# Mutating an antibody Fv against ThiS

The target was the bacterial thiamine biosynthesis protein ThiS.

Target sequence: MHVIVNGTCHEFDTNTNLQQLLEWLKIAKGRIAIELNGEIVPKSQFYQQQLNSGDKIEIVQAIGGG

Starting Fv, numbered sequentially along each chain: VH: EVQLVESGGGLVQPGGSLRLSCAASGFTDTDYILNWVRQAPGKGLEWVGQIRAYGDVSTTHYAESVKGRFTISRDDSKNSLYLQMNSLKTEDTAVYYCARSDIWDDDLEYWGQGTTVTVSS VL: DIVMTQTPLSLSVTPGQPASISCKSSQSLQNILGINLLNWVLQKPGQSPQRLIYEASNRASGVPDRFSGSGSGTDFTLKISRVEAEDVGVYYCMQDFDNTTFGQGTKLEIK

In silico complex, binder last:
């Protein structure tokens, strides 16, 4: 399947969840906020959030230090 | 306030087994990263492995030197994590620390005091 | 495994003088967001390790501003602008880009 992450297309297996995607891209770490198709996904739901071909994911750095 | 307390260290013969515990208190998050880090006498820090917890789901990762011998597990009812060490070798002699971070940062924000494992005949 | 190489391995400094520790990784620690997944940890004599710097340049809570981290990709530096007696210990860089690996450590002593 094809998933768009911050405007870049990535190919994954059809059974990939959001947390697995983030770990593959080495961005599962750090303070980030995730929008999937325009909706915020809480971090507690990342491992449950299945991905579909054509999903659009926006990842931004969260505000603040430490 | 948050606190990590390791326990279960002791003296064991080569080939033996030992289970270490990391008791966490003051943490309310169900999502976290916990690392086991060891330090052999007079040596530097060596990463052993980690568990990444996402509510009821978790993944584990291990250093090559311990893969197949060490297993990280958790007991949700006791807010505790364990390091099961099997087939112990003299080179596993070390102080073992647990270090915890937010699921977003694997930056070893909190450290316990350590528990000592001695593998000796 | 990503190999982390620190230099020097030992450093003896007159109080009030600066100190600098280099850390090099065998591959880039920068993710697609431009974040460098490099941390610095201090172990004071007889104590557990403690976090100093995360994401290459951010000071952990309670760390004095005389400590600063810099660098990007594969080359990173920890600087202490004015070394104090309480800064004695072993400094480790560590990466959390792919699992975790530590540098060899740099022992800081007062002259």
């Amino acid at each position: 399947m094809h998933v768009i992450v911050n405007g870049t297309c990535h190919e994954f297996d059809t059974n990939t969840n959001l947390q697995q995607l983030l770990e593959w891209l080495k961005i599962a770490k750090g303070r980030i906020a995730i929008e999937l198709n325009g909706e915020i996904v809480p971090k507690s739901q990342f491992y449950q959030q299945q991905l579909n071909s054509g999903d659009k994911i926006e990842i931004v750095q969260a505000i603040g230090g430490g | 306030e948050v606190q990590l307390v390791e326990s279960g260290g002791g003296l064991v013969q080569p080939g033996g087994s030992l289970r270490l515990s990391c008791a966490a208190s003051g943490f309310t998050d169900t999502d976290y990263i916990l690392n086991w880090v060891r330090q052999a006498p007079g040596k530097g820090l060596e990463w052993v492995g980690q568990i990444r917890a996402y509510g009821d789901v978790s993944t584990t990762h291990y250093a090559e030197s311990v893969k197949g011998r060490f297993t990280i597990s958790r007991d949700d009812s006791k807010n505790s994590l364990y390091l099961q060490m099997n087939s112990l070798k003299t080179e596993d002699t070390a102080v073992y620390y647990c270090a915890r971070s937010d699921i977003w940062d694997d930056d070893l924000e909190y450290w316990g005091q350590g528990t000592t494992v001695t593998v000796s005949s | 495994d990503i190999v982390m190489t620190q230099t020097p391995l030992s450093l003896s400094v007159t109080p009030g003088q600066p100190a600098s520790i280099s850390c090099k990784s065998s591959q880039s620690l920068q993710n697609i967001l431009g974040i460098n997944l490099l941390n610095w940890v201090l172990q004071k004599p007889g104590q557990s390790p403690q976090r100093l710097i995360y994401e290459a340049s951010n000071r952990a809570s309670g760390v004095p501003d005389r400590f600063s981290g810099s660098g990007s990709g594969t080359d990173f530096t920890l600087k202490i602008s004015r070394v104090e007696a309480e800064d004695v210990g072993v400094y480790y860089c560590m990466q959390d880009f792919d699992n975790t690996t530590f540098g060899q450590g740099t022992k800081l002593e007062i002259k």

All structures and binding changes described here were predicted by computation, and none was measured.

1. The first step paired heavy D56W in CDR-H2 with light L37Q in CDR-L1. The aspartate had no stable target contact, and the leucine grazed target K26 and K29. With both applied, binding was predicted to strengthen, and this became the working design. Neither new residue held a contact, but heavy I33 and R52 settled against target K29, suggesting an indirect benefit from one or both mutations.

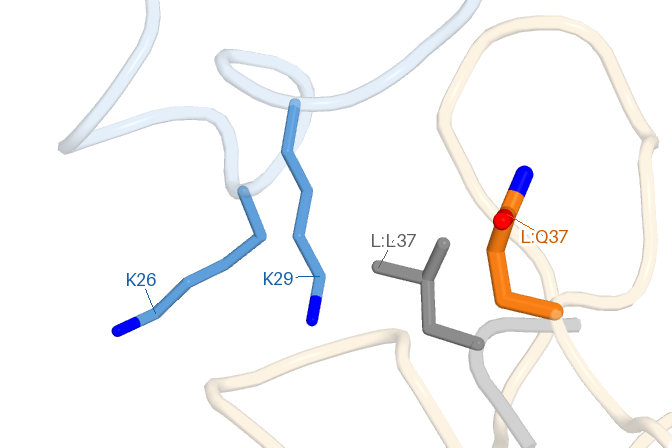
Light L37Q near target K26 and K29, with the old side chain gray, the new one orange and target residues blue. Dashes in these pictures mark polar contacts in a single prediction; the text goes by what most predictions agree on, which may be fewer bonds.

2. Next came heavy D31M with light T100Y. The CDR-H1 aspartate had brushed target K43, and the CDR-L3 threonine had hydrogen-bonded to target K29. The variant was expected to bind more weakly than the working design and was dropped. Methionine reached target S44 and tyrosine kept the hydrogen bond, but the antibody shifted, perhaps to accommodate the added bulk.

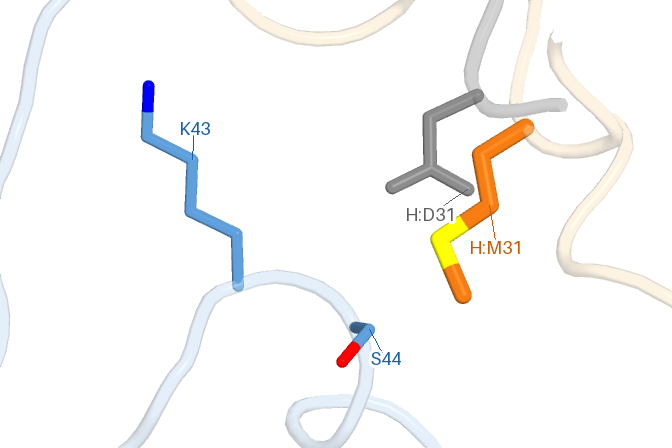
Heavy D31M near target K43 and S44, with the old binder overlaid on the new pose.

3. Heavy V57G removed a CDR-H2 side chain that rested against target Y47. It was computed to be unfavorable for binding and was not kept. Glycine hardly reached that tyrosine, and the pose moved. The valine probably supplied a nonpolar contact while steadying the loop.

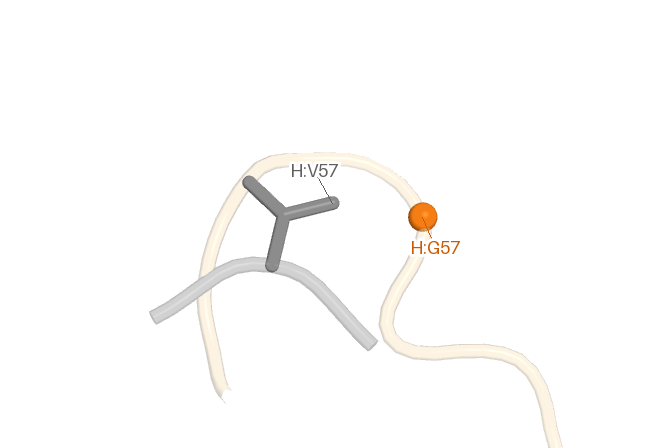
Heavy V57G, with the old binder overlaid on the new pose.

4. Light D96G changed a CDR-L3 residue whose backbone hydrogen-bonded to target K29. The prediction was a poorer binder, so the aspartate stayed. The backbone bond survived, which suggested that the cost lay in a looser loop or in losing negative charge near the lysine.

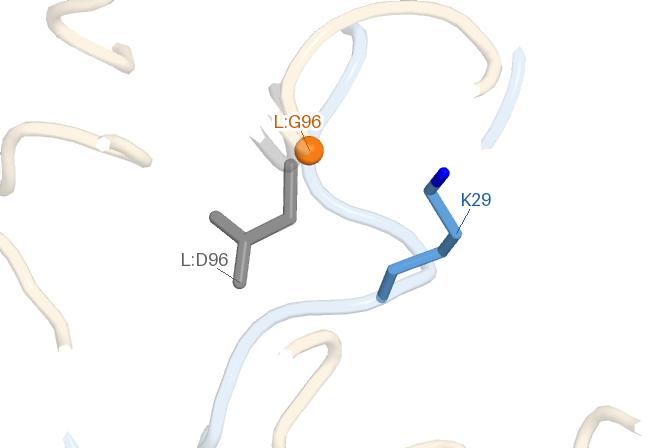
Light D96G beside target K29.

5. Light D98H replaced a CDR-L3 aspartate that lay against target K26 and formed a salt bridge with it. Predicted affinity went down, and the mutation was discarded. Histidine made a hydrogen bond to the lysine in a shifted pose. A mostly neutral ring was probably a poor substitute for an acid beside that positive charge.

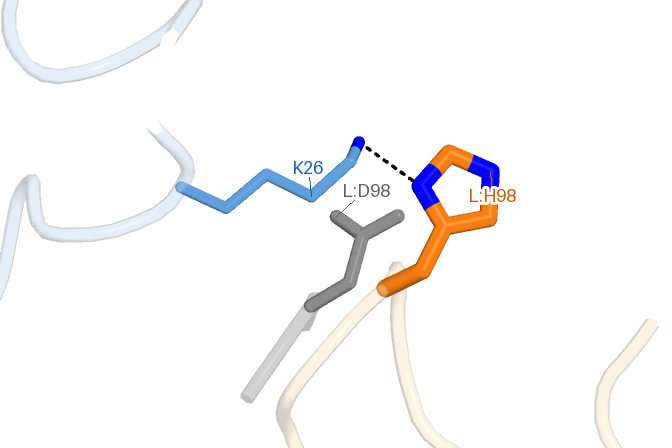
Light D98H beside target K26.

6. Light F97Y added a hydroxyl to the neighboring ring, which also leaned on target K26. Modelled target engagement was comparable to that of the working design, which kept its phenylalanine. Tyrosine made the same contact, so the hydroxyl apparently added little.

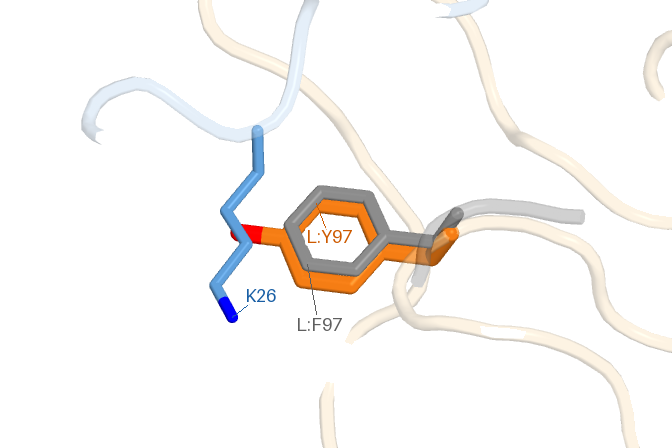
Light F97Y beside target K26.

7. Heavy Y54I replaced a CDR-H2 tyrosine that touched target K43 and hydrogen-bonded to the backbone of target A28. With this mutation, binding was predicted to weaken, and tyrosine was retained. Isoleucine made neither contact and only skimmed target Q19. It likely lacked the reach and polar tip that this site favored.

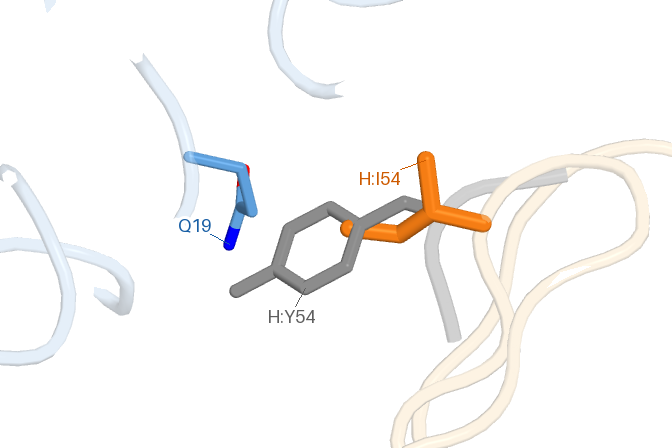
Heavy Y54I near target Q19, with the old binder overlaid on the new pose.

8. Heavy T59K put a positive charge in CDR-H2, where threonine lightly touched target E23. The variant was expected to bind about as tightly as the working design and was not adopted. Lysine found no steady partner despite the nearby acid. Heavy W56 gained contacts with target E23, A28 and K29, possibly offsetting those lost by heavy R52 and Y54.

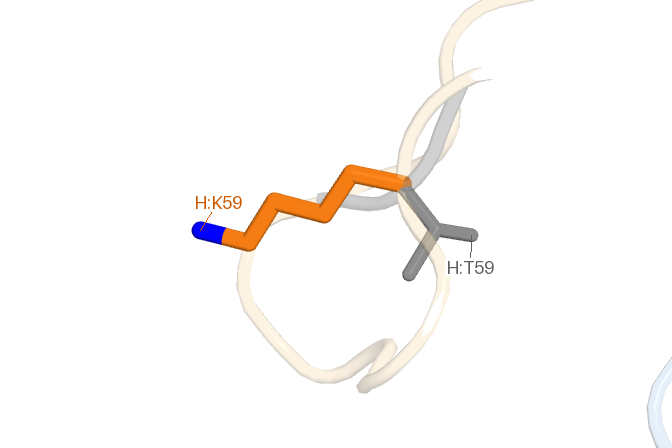
Heavy T59K, with the old binder overlaid on the new pose.

9. Heavy L108K changed a CDR-H3 residue with no lasting target contact. It was predicted to favor binding and joined the working design. Lysine made no stable contact either, but the pose shifted: heavy R52 took over the hydrogen bond to the backbone of target A28 from heavy Y54, which now bonded to target Q19. The gain may have come from this repositioning.

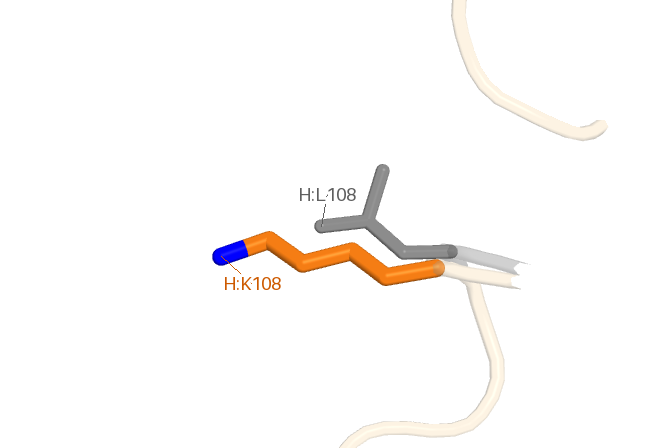
Heavy L108K, with the old binder overlaid on the new pose.

10. Heavy R52V/D107Q altered both the CDR-H2 arginine bonded to target A28 and a CDR-H3 aspartate salt-bridged to target R31. The pair was modelled as a poorer binder and set aside. Valine lost touch with the target, while glutamine held target R31 through packing and a hydrogen bond. Heavy Y54 and T59 also lost their bonds to target E23. Either mutation could have been responsible.

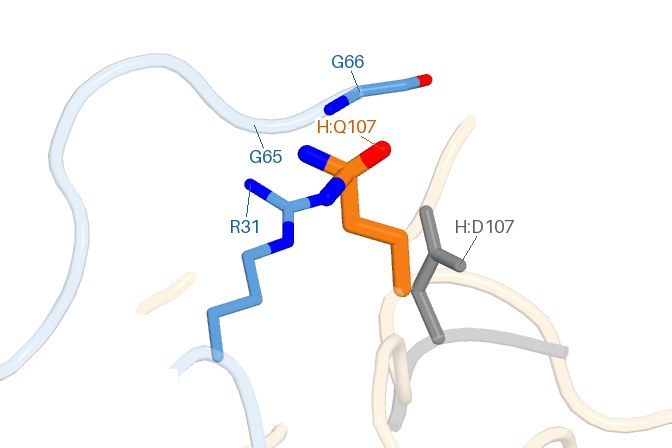
Heavy D107Q with target R31, G65 and G66.

11. Light L33E introduced an acid where a CDR-L1 leucine nestled against target I27 and I59. Predicted affinity fell sharply, and leucine stayed. The complex could not be modelled reliably, so there were no new contacts to interpret. A plausible cause was the cost of burying a charge against two hydrophobic side chains.

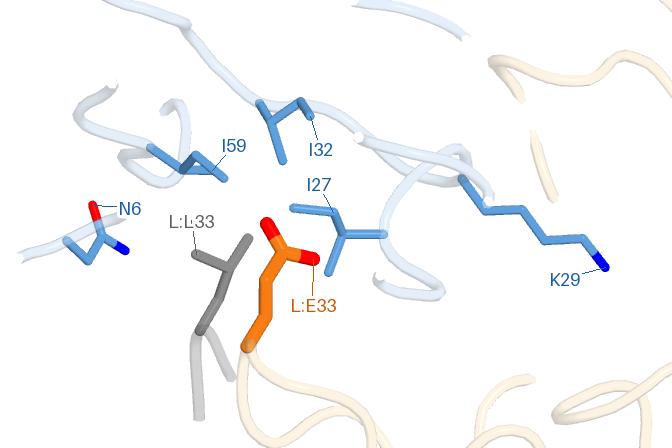
Light L33E with target N6, I27, K29, I32 and I59.

12. Heavy I103M/W104F changed adjacent CDR-H3 residues. The isoleucine touched target K29 and shared a backbone-to-backbone hydrogen bond with target G30, while the tryptophan spanned target Q19, A28, K29, I32, K43 and F46. Computed engagement was reduced, and the pair was rejected. Methionine preserved the backbone bond. Phenylalanine gained a backbone hydrogen bond to target K43 but covered only target I32, K43 and F46. Lost packing was a likely cause, though this step alone could not separate the mutations.

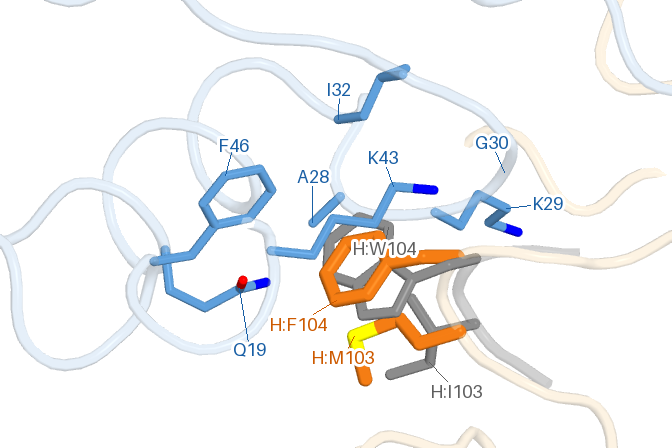
Heavy I103M/W104F with target Q19, A28, K29, G30, I32, K43 and F46.

13. Heavy T59V/W104H replaced the same tryptophan along with the threonine, which by now hydrogen-bonded to target E23. With both applied, binding was expected to weaken, so neither was kept. Valine made no steady contact, and histidine reached only target K43 and F46. The missing hydroxyl, the smaller ring or both could have explained the loss.

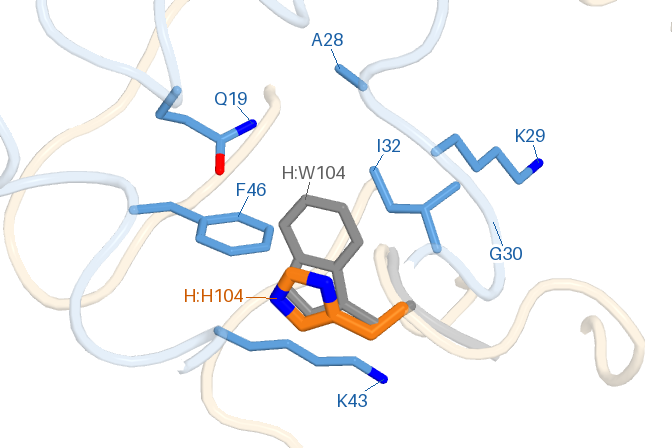
Heavy W104H with target Q19, A28, K29, G30, I32, K43 and F46.

14. Heavy D106P placed proline in CDR-H3, where aspartate had only glancing contact with target K29 and G30. The variant was predicted to bind about as tightly, and the working design stood. Proline rested on target G30 and heavy R52 gained a salt bridge to target E23, while heavy D107 lost its bridge to target R31. Gains and losses seemed to cancel.

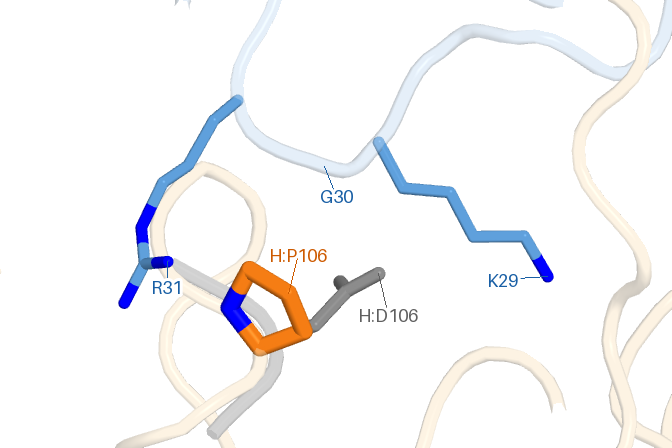
Heavy D106P near target K29, G30 and R31.

15. Heavy I103W enlarged the residue that touched target K29 and bonded to target G30. It was computed to be strongly unfavorable and was discarded. The new tryptophan pressed against target A28 and K29, but the backbone bond disappeared and heavy W104 lost its hold on those same two residues. The bulky ring probably crowded its neighbor and displaced the loop.

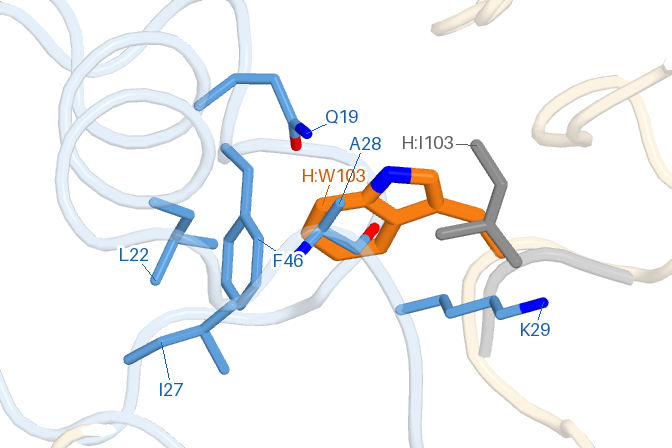
Heavy I103W with target Q19, L22, I27, A28, K29 and F46.

16. Heavy I103M, now alone, replaced that same isoleucine beside target K29 and G30. The prediction was a better binder, and it became the working design. Methionine kept the backbone bond to target G30, and heavy R52 formed a salt bridge with target E23 as heavy Y54 let go of it. A flexible, unbranched side chain may have fitted more easily here. The result also pointed to heavy W104F as the liability in step 12.

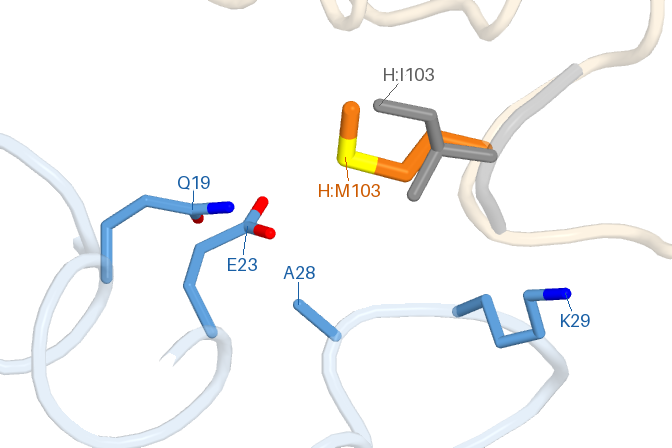
Heavy I103M with target Q19, E23, A28 and K29.

17. Light I35V shortened a CDR-L1 side chain lying against target Q61. Predicted affinity stayed about level, and isoleucine was retained. Valine still reached the glutamine, so the extra carbon appeared dispensable.

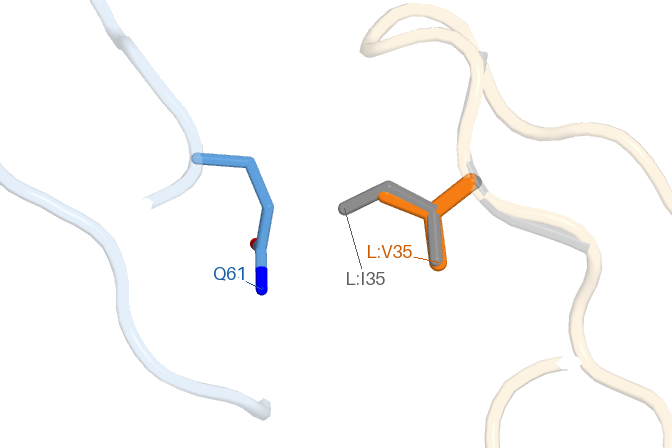
Light I35V beside target Q61.

18. Light D98E lengthened the acid salt-bridged to target K26. Modelled engagement was comparable, leaving the working design unchanged. Glutamate stayed against the lysine but lost the salt bridge. Taken with step 5, this suggested that nearby negative charge mattered more than exact bridging geometry.

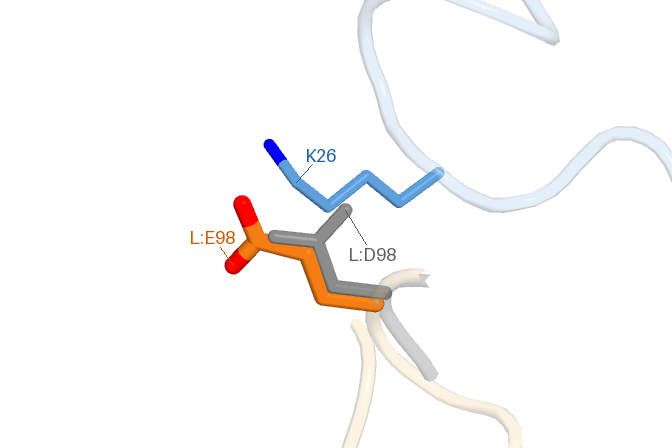
Light D98E beside target K26.

The best design in the series carried heavy D56W/I103M/L108K and light L37Q. It was predicted to bind far better than the start, with a confidently modelled interface.

Final sequence: VH: EVQLVESGGGLVQPGGSLRLSCAASGFTDTDYILNWVRQAPGKGLEWVGQIRAYGWVSTTHYAESVKGRFTISRDDSKNSLYLQMNSLKTEDTAVYYCARSDMWDDDKEYWGQGTTVTVSS VL: DIVMTQTPLSLSVTPGQPASISCKSSQSLQNILGINQLNWVLQKPGQSPQRLIYEASNRASGVPDRFSGSGSGTDFTLKISRVEAEDVGVYYCMQDFDNTTFGQGTKLEIK

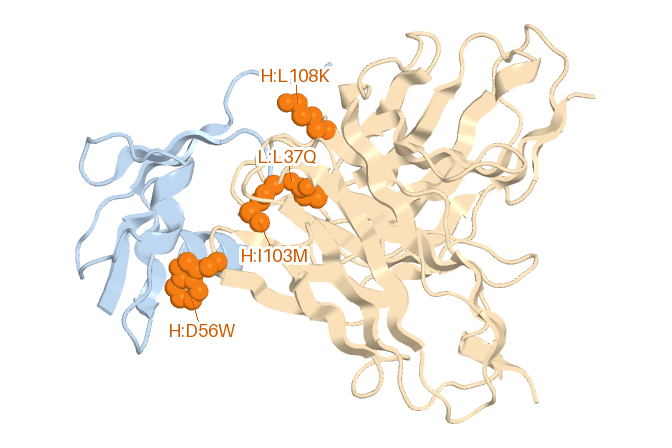
The final complex, with the target pale blue, the binder pale orange and side chains that differ from the start as orange spheres.

The predictions favored a binder that gripped the target loop from K26 to R31 with both chains. On the heavy chain, that meant a broad tryptophan at 104, reaching across to target I32, K43 and F46, and a flexible methionine at 103 that preserved the backbone bond to target G30. Tyrosine at heavy 54 and valine at heavy 57 outperformed their replacements, while heavy R52 and D105 paired with the opposite charges of target E23 and R31. On the light chain, the predictions favored hydrophobic leucine at 33 against target I27 and I59, and acids at 96 and 98 near target K29 and K26. Positions without steady contact, such as heavy 108, could also help.

Conservative swaps at light 35, 97 and 98 were tolerated. The changes to avoid, by these predictions, were a smaller ring at heavy 104, loss of either light-chain acid and, above all, a negative charge at light 33 or a bulky ring at heavy 103.